The target is thioredoxin from Gammaproteobacteria: MAFARDAVAVEPEAASIAASEGWLLLEFGAPWCGHCIAAQPALQALADGQALAHVKVEDGKGRPLGRAFRVTLWPTVVLLHDGQERARVVRPRDSDDLGPLLAALARG

The starting nanobody, numbered sequentially along its chain: EVQLVESGGGVVQPGGSLRLSCVASRITVRDNQMAWYRQTPGNQRDWLATITISGDELYADSVKGRFTVSRDNAKNTVYLQMNSLRPEDTALYYCRDDNYGYWGQGTLVTVSS

Backbone model:
């Protein structure tokens, strides 16, 4: 399943993310966040259109994964390949704001 | 707080070149994803180029092959080398820190005959 509607119930460990294989779209945010809600249509189009694995992680005080990825604004969307960060976008409003992610995907 | 200061904008003829600079303070350009955008009146900012944490260079199709993003970690500076400039490249050019979401104030580039 490409697009994730809900945040995962248990926050993944940073080591598990680092060991992942293939492309992963890792999204940090919160369900009540207006910028996060606004970004969902574009993120769904990306994840489904590229058949990307998508993991949605709730971020906040005391959440170590968001700290590990130096998340400061919601949503922060990180594109990884084989556990390595290839690009990120912050507060995308529409598909045009996902350009860096599309460019990273195209580069392989 | 983070401060990004762009410079190097100006007036140039079509086919010309300019090099923009973005000097950062309170962040290290080596450790952050840094990007260049441009904006024309009445439009949203358009993404142009990104230099990632790993040093990979990403480009929008509209500028690929003409623009080059780079950084000098010793000077804490990001550059945009713009070649083969066209009138449609006329815009206010912004540097952005993609980790913290900070923007510079912009530097104006005008391409006209």
């Amino acid at each position: 399943m490409a697009f994730a509607r809900d945040a995962v119930a248990v926050e993944p460990e940073a080591a598990s993310i680092a060991a992942s294989e293939g492309w992963l779209l890792l999204e940090f945010g919160a369900p009540w966040c207006g910028h996060c809600i606004a970004a969902q249509p574009a993120l769904q189009a990306l994840a489904d259109g590229q058949a990307l694995a998508h993991v949605k992680v709730e971020d906040g005080k005391g959440r170590p994964l968001g700290r590990a990825f130096r998340v400061t604004l919601w949503p922060t969307v990180v594109l990884l390949h084989d556990g390595q960060e290839r690009a990120r976008v912050v507060r995308p409003r529409d598909s045009d704001d996902l350009g860096p992610l599309l460019a990273a995907l195209a580069r392989g | 707080e983070v401060q990004l200061v762009e410079s190097g904008g100006g007036v140039v003829q079509p086919g010309g070149s300019l090099r923009l600079s973005c000097v950062a303070s309170r962040i290290t350009v080596r450790d952050n994803q840094m990007a260049w955008y441009r904006q024309t009146p009445g439009n949203q900012r358009d993404w142009l180029a990104t230099i990632t944490i790993s040093g990979d260079e990403l480009y929008a199709d509209s500028v690929k092959g003409r623009f080059t993003v780079s950084r000098d970690n010793a000077k804490n500076t990001v550059y945009l080398q713009m070649n083969s400039l066209r009138p449609e490249d006329t815009a206010l050019y912004y540097c952005r820190d993609d980790n913290y979401g900070y923007w510079g104030q912009g530097t104006l580039v005008t391409v006209s005959s």

Every structure and binding outcome here comes from computation, not experiment.

Q: What does p.Asp56Ser do to the starting design?

A: The binder's Asp56, in CDR2, forms salt bridges with the target's Arg86 and Arg107 and rests against the latter. The edit is predicted to be severely damaging, and no reliable pose emerges. Serine is short and neutral, so it probably cannot replace a carboxylate held between arginines.

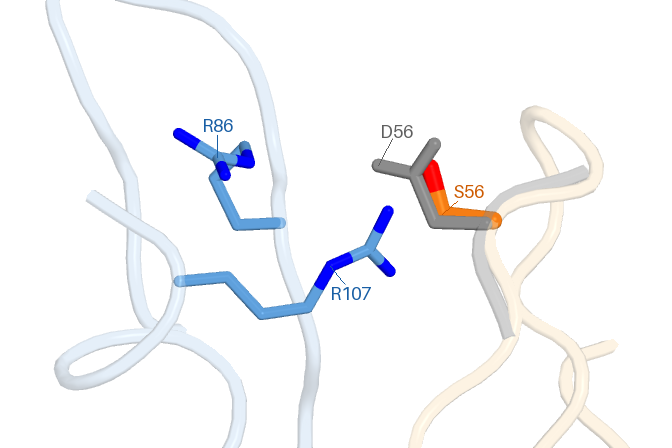
The p.Asp56Ser edit near target Arg86 and Arg107, with the old side chain gray, the new one orange and target residues blue. Throughout, dashed lines are the polar contacts of just the one model drawn; the text counts only contacts that most of the models share.

Q: How does the isomer swap p.Leu58Ile fare?

A: Leu58, also in CDR2, sits against Pro100, Ala103 and Ala104 on a target helix. Isoleucine is predicted to be very damaging, leaving the docking uncertain. It is just as hydrophobic but branches closer to the backbone, which suggests that shape matters on this patch.

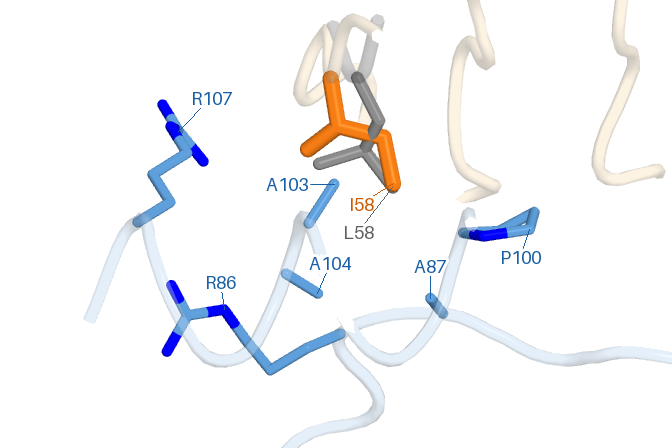
The p.Leu58Ile edit beside target Pro100, Ala103 and Ala104.

Q: What happens with p.Asp56Lys?

A: This reverses the charge of the binder residue that pairs with target Arg86 and Arg107. The change is predicted to be highly damaging, and the nanobody finds no convincing placement. Lysine would give up the salt bridges and probably be repelled by the arginines.

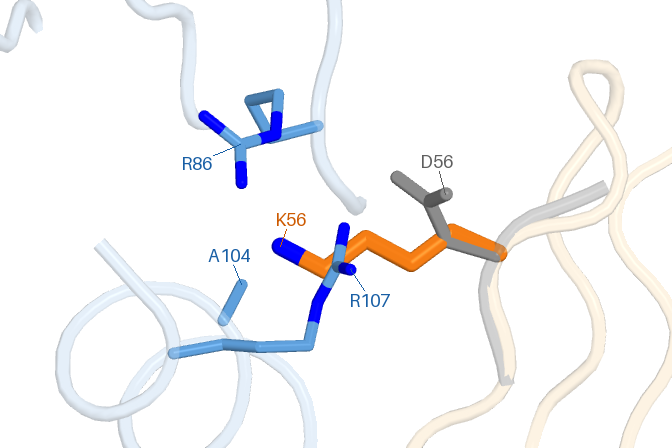
The p.Asp56Lys variant laid onto the earlier pose, near target Arg86 and Arg107.

Q: What comes of p.Gln33Asn + p.Ile53Val?

A: Gln33, in CDR1, lies against the target's Ala87 and Arg88 and hydrogen bonds to the Arg88 backbone. Ile53, in CDR2, only grazes target Glu85. Shortening both is predicted to be severely damaging, with no dependable pose. Asparagine may fall short of the target strand, though the effects of the two edits cannot be separated.

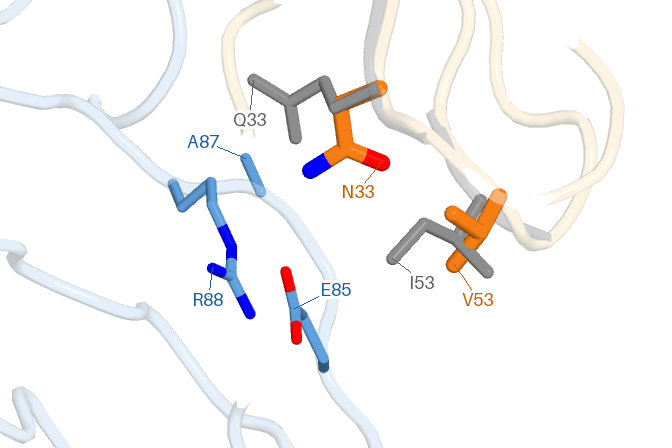
The p.Gln33Asn + p.Ile53Val variant laid onto the earlier pose, near target Glu85, Ala87 and Arg88.

Q: How about p.Asp31Ser?

A: Asp31, in CDR1, hydrogen bonds through its backbone to the target's Arg70. The edit is predicted to be advantageous, and this variant becomes the incumbent. Ser31 keeps the same bond, so the contacts do not explain the gain. The result does suggest that an acid is unnecessary here, despite the nearby arginine.

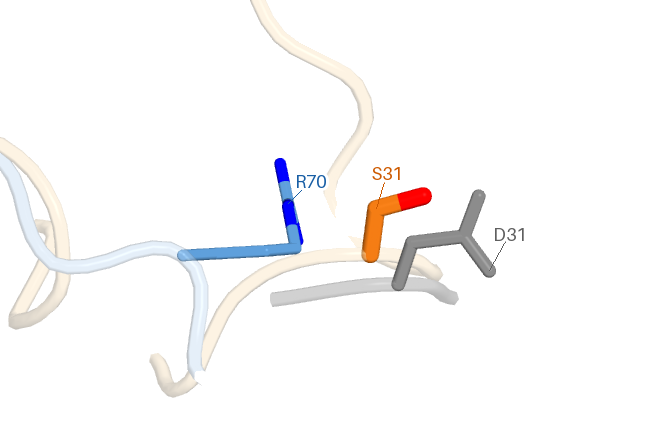
The p.Asp31Ser edit beside target Arg70.

Q: What is the effect of p.Thr50Asn on the incumbent?

A: Thr50, in CDR2, makes only glancing contact with target Pro100. Its replacement is predicted to be strongly damaging. Asn50 brushes the same proline, so the contacts offer no explanation. Threonine might instead help support the nanobody's own binding surface.

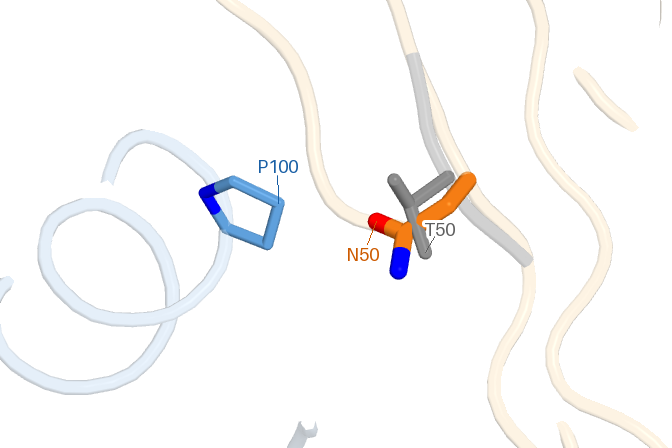
The p.Thr50Asn edit near target Pro100.

Q: Where does p.Leu58Val lead?

A: The edit shrinks the binder side chain covering target Pro100, Ala103 and Ala104. It is predicted to be very damaging, and the complex cannot be placed with confidence. Valine branches at the beta carbon, as isoleucine does, so both may lack leucine's way of reaching across the helix.

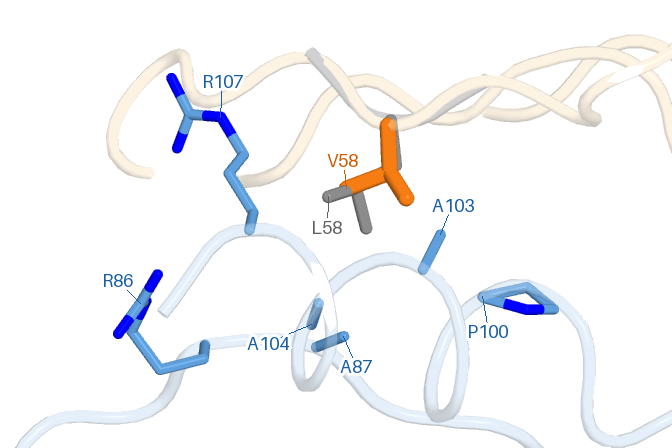
The p.Leu58Val variant laid onto the earlier pose, near target Pro100, Ala103 and Ala104.

Q: What does p.Asn99Val do?

A: Asn99, in CDR3, makes a backbone hydrogen bond to Thr72 in a target loop. Valine is predicted to be severely damaging. The nanobody docks differently, with Val99 lightly touching the target's Ser16, Ser20, Leu24 and Val55. A backbone bond needs no particular side chain, but valine may disfavor the loop shape that presents it.

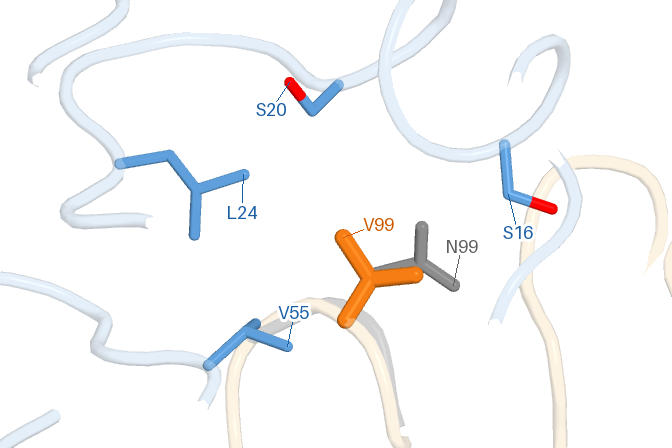
The p.Asn99Val edit near target Ser16, Ser20, Leu24 and Val55, with the earlier binder overlaid on the variant's pose.

Q: How does p.Gln33Met play out?

A: The binder's Gln33 meets the target strand at Ala87 and Arg88, hydrogen bonding to the latter's backbone. On its own, this edit is predicted to be highly damaging, and no trustworthy pose results. Methionine has similar reach but no amide, so the lost hydrogen bond is a likely cause.

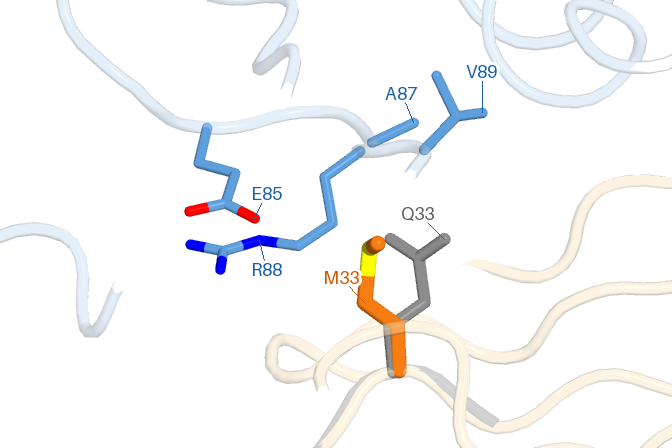
The p.Gln33Met variant laid onto the earlier pose, near target Ala87 and Arg88.

Q: What follows from p.Asn32Glu + p.Arg96Val?

A: In the incumbent, Asn32 of CDR1 just brushes target Arg70, and Arg96 of CDR3 just brushes target Val90. Together the edits are predicted to be very damaging, with the docking left unresolved. Such light contacts explain little. Either residue might help organize the binder's loops, and the pair does not reveal which matters.

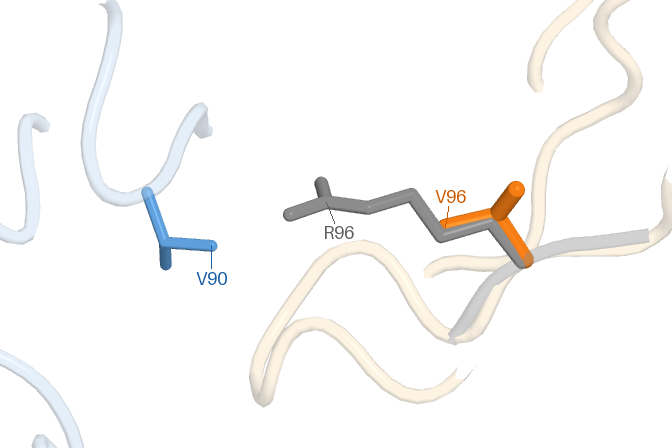
The p.Arg96Val edit near target Val90, with the variant laid onto the earlier pose.

Q: What about p.Ser31Phe + p.Tyr100His?

A: The backbone of the binder's Ser31 bonds to target Arg70, while Tyr100 in CDR3 leans on target Thr72. This combination is predicted to be strongly damaging. His100 still meets Thr72, but Phe31 loses the bond and hardly reaches Arg70. A bulky ring may displace CDR1, although the histidine could also contribute.

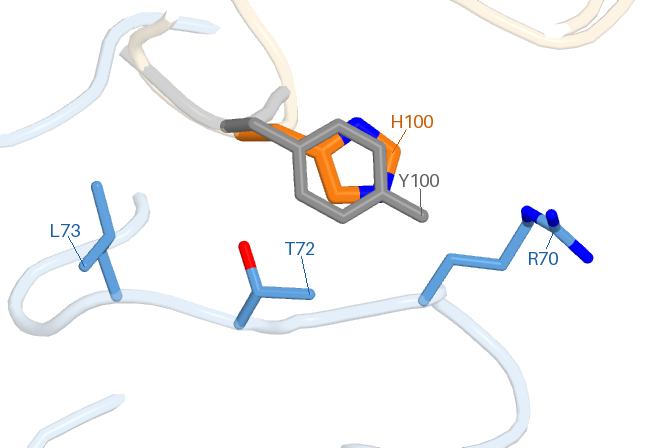
The p.Tyr100His edit near target Arg70, Thr72 and Leu73.

Q: How does p.Asp56Tyr + p.Asn99Lys fare?

A: These edits replace the binder's salt-bridge partner for target Arg86 and Arg107 and the residue whose backbone bonds to target Thr72. The pair is predicted to be severely damaging and gives no credible pose. Losing the acid could be enough, judging by earlier rounds, and lysine also adds positive charge near an arginine-rich surface.

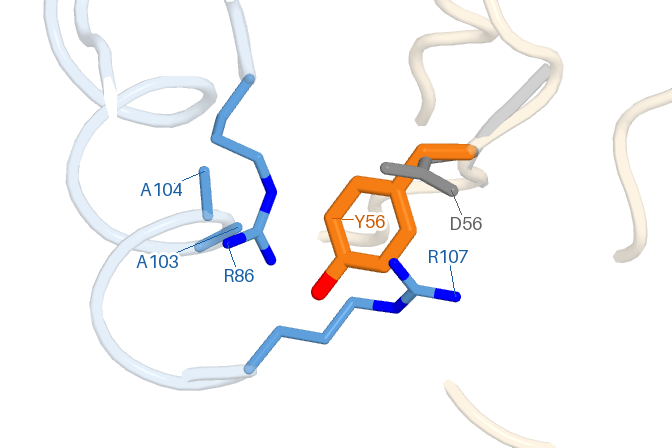
The p.Asp56Tyr edit near target Arg86 and Arg107, with the variant laid onto the earlier pose.

Q: What happens with p.Asp56Asn + p.Tyr100Gly?

A: The binder's Asp56 pairs with target Arg86 and Arg107, and its Tyr100 covers target Thr72. Changing both is predicted to be highly damaging, and the pose is uncertain. Asparagine keeps aspartate's shape without its charge, while glycine removes the ring and may loosen CDR3. Either could be responsible.

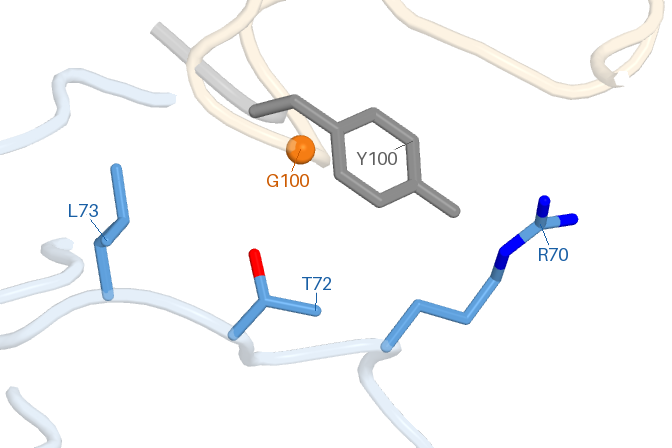
The p.Tyr100Gly edit near target Arg70, Thr72 and Leu73.

Q: What does p.Asn99Leu bring?

A: The edit returns to the CDR3 residue whose backbone holds target Thr72. Leucine is predicted to be very damaging. The nanobody again adopts another pose, with Leu99 against target Ser16. Since leucine and valine both do this, beta branching alone cannot be the explanation. Purely aliphatic side chains may simply suit this polar spot poorly.

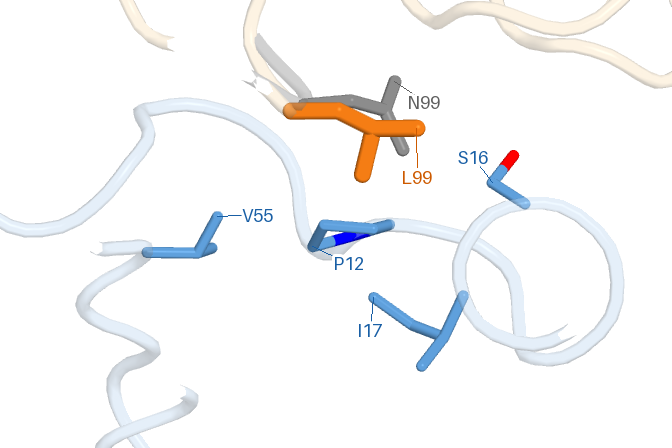
The p.Asn99Leu edit near target Pro12, Ser16, Ile17 and Val55, with the earlier binder overlaid on the variant's pose.

Q: What comes of p.Ser54Gly + p.Gly101Val?

A: Ser54, in CDR2, has no lasting contact with the target, and Gly101, in CDR3, only skims target Leu73. The pair is predicted to be advantageous, so both edits join Ser31 in the new incumbent. Val101 nestles against the target's Leu73 and Val90, while Gly54 makes no steady contact. The added hydrophobic packing is a plausible reason, but neither edit is tested alone.

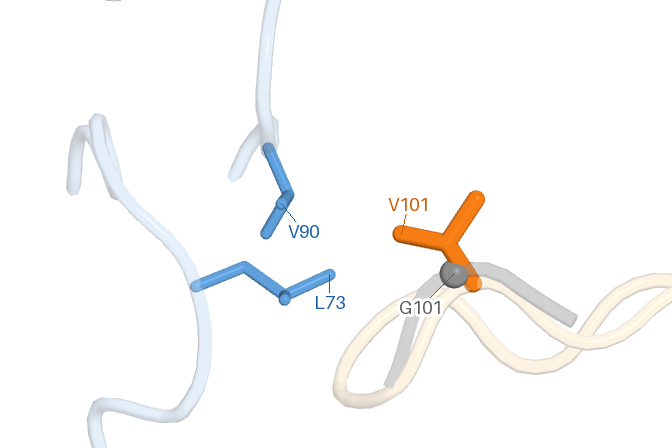
The p.Gly101Val edit beside target Leu73 and Val90.

Q: How does p.Asn99Tyr play out?

A: In this incumbent, the binder's Asn99 still contributes its backbone bond to target Thr72. Tyrosine is predicted to be advantageous and is carried forward. Tyr99 keeps that bond, lies against target Arg70 and Arg88, and hydrogen bonds to target Glu85. Elsewhere, framework Gln44 regains a hydrogen bond to target Arg93.

An aromatic ring can stack against arginines and a hydroxyl can pair with a carboxylate, which may be what valine and leucine lack. Those edits are made on an earlier incumbent, however, so the comparison is imperfect.

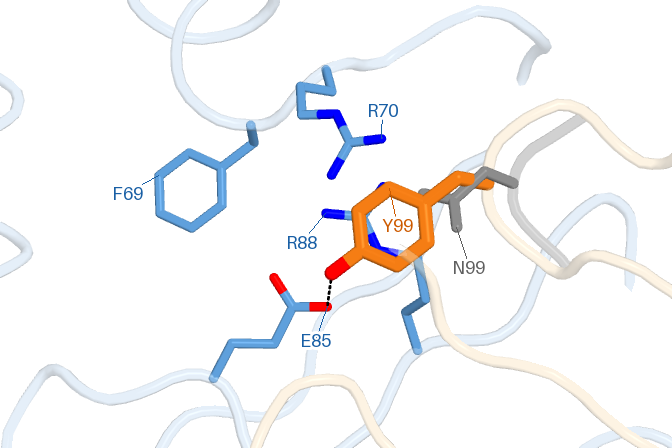
The p.Asn99Tyr edit among target Phe69, Arg70, Glu85 and Arg88.

Q: What is the effect of p.Asp56Leu + p.Tyr99Arg?

A: The binder's Asp56 holds target Arg86 and Arg107, while Tyr99 engages target Arg70, Thr72, Glu85 and Arg88. Replacing both is predicted to be severely damaging, with no reliable placement. Leucine cannot form salt bridges, and Arg99 would bring positive charge close to the target's own arginines. Their shares of the loss are unknown.

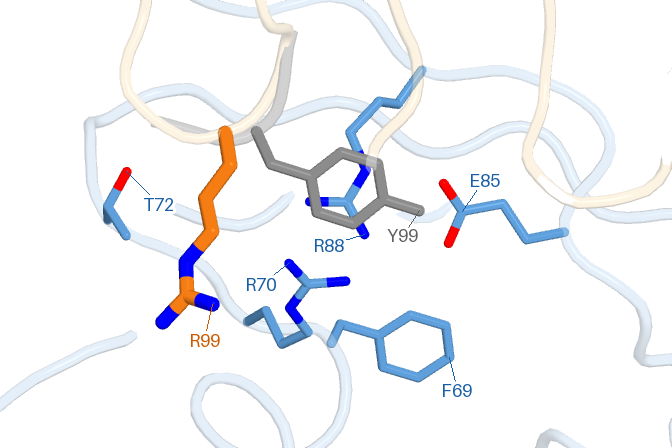
The p.Tyr99Arg edit near target Arg70, Thr72, Glu85 and Arg88, with the variant laid onto the earlier pose.

Q: What does p.Leu58Phe do?

A: The binder's Leu58 now touches target Arg107 as well as Pro100, Ala103 and Ala104. Phenylalanine is predicted to be damaging, though less dramatically than isoleucine or valine in their rounds. The ring keeps these contacts except Pro100, and the binder's Asp56 loses its salt bridge to Arg86 and its packing against Arg107. The extra bulk probably nudges CDR2 out of its preferred fit.

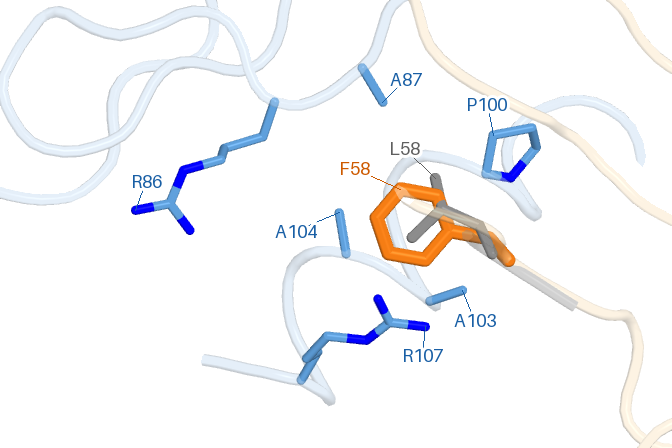
The p.Leu58Phe edit near target Arg86, Pro100, Ala103, Ala104 and Arg107.

Q: How does p.Gln33Tyr fare?

A: The binder's Gln33 rests on target Ala87 and bonds to the backbone of target Arg88. Tyrosine is predicted to be strongly damaging. Tyr33 lies against Glu85, Ala87 and Arg88 and hydrogen bonds to Glu85, but the backbone bond disappears. So do the binder's Asp56 bridge to Arg86 and its Tyr99 bond to Glu85. The newcomer seems to win its contacts at the expense of more valuable ones.

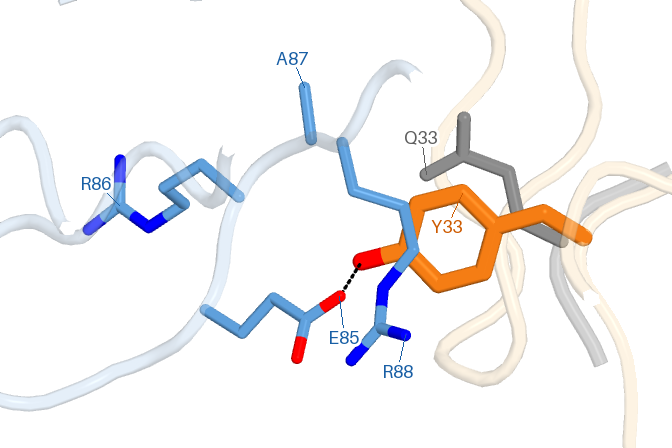
The p.Gln33Tyr edit beside target Glu85, Arg86, Ala87 and Arg88.

The best design overall is the incumbent from round 16, carrying p.Asp31Ser + p.Ser54Gly + p.Asn99Tyr + p.Gly101Val. It is predicted to bind far better than the starting nanobody, with a confidently modelled interface.

Its sequence is: EVQLVESGGGVVQPGGSLRLSCVASRITVRSNQMAWYRQTPGNQRDWLATITIGGDELYADSVKGRFTVSRDNAKNTVYLQMNSLRPEDTALYYCRDDYYVYWGQGTLVTVSS

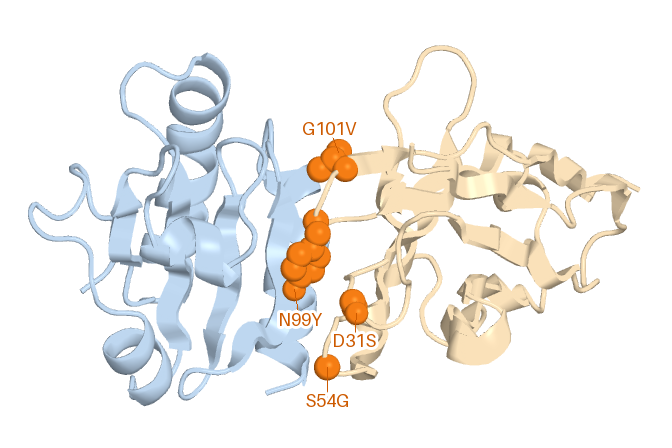
The final complex, with the target pale blue, the binder pale orange and side chains that differ from the start as orange spheres.

For this thioredoxin, the predictions favor a binder that treats each patch of an arginine-rich face differently. Binder position 56 calls for aspartate to bridge target Arg86 and Arg107. Position 58 calls for leucine on the helix around target Pro100, with framework Trp47 covering Gly99 and Pro100 alongside it. Position 33 is best served by glutamine, whose amide reaches the target's Arg88 backbone.

In CDR3, the predictions favor tyrosine at 99, against target Arg70 and Arg88 and bonded to Glu85. They also support keeping Tyr100 on target Thr72 and the small hydrophobic Val101 on target Leu73 and Val90, though both are only tested in paired edits. Serine suits binder position 31, where the backbone makes the contact, and Thr50 is worth keeping despite its light touch.

The predictions argue against removing or reversing the charge at binder position 56, using beta-branched or aromatic residues at 58, and placing aliphatic residues at 99. They also discourage giving up the backbone-binding amide at 33, even for a larger side chain that touches more of the target.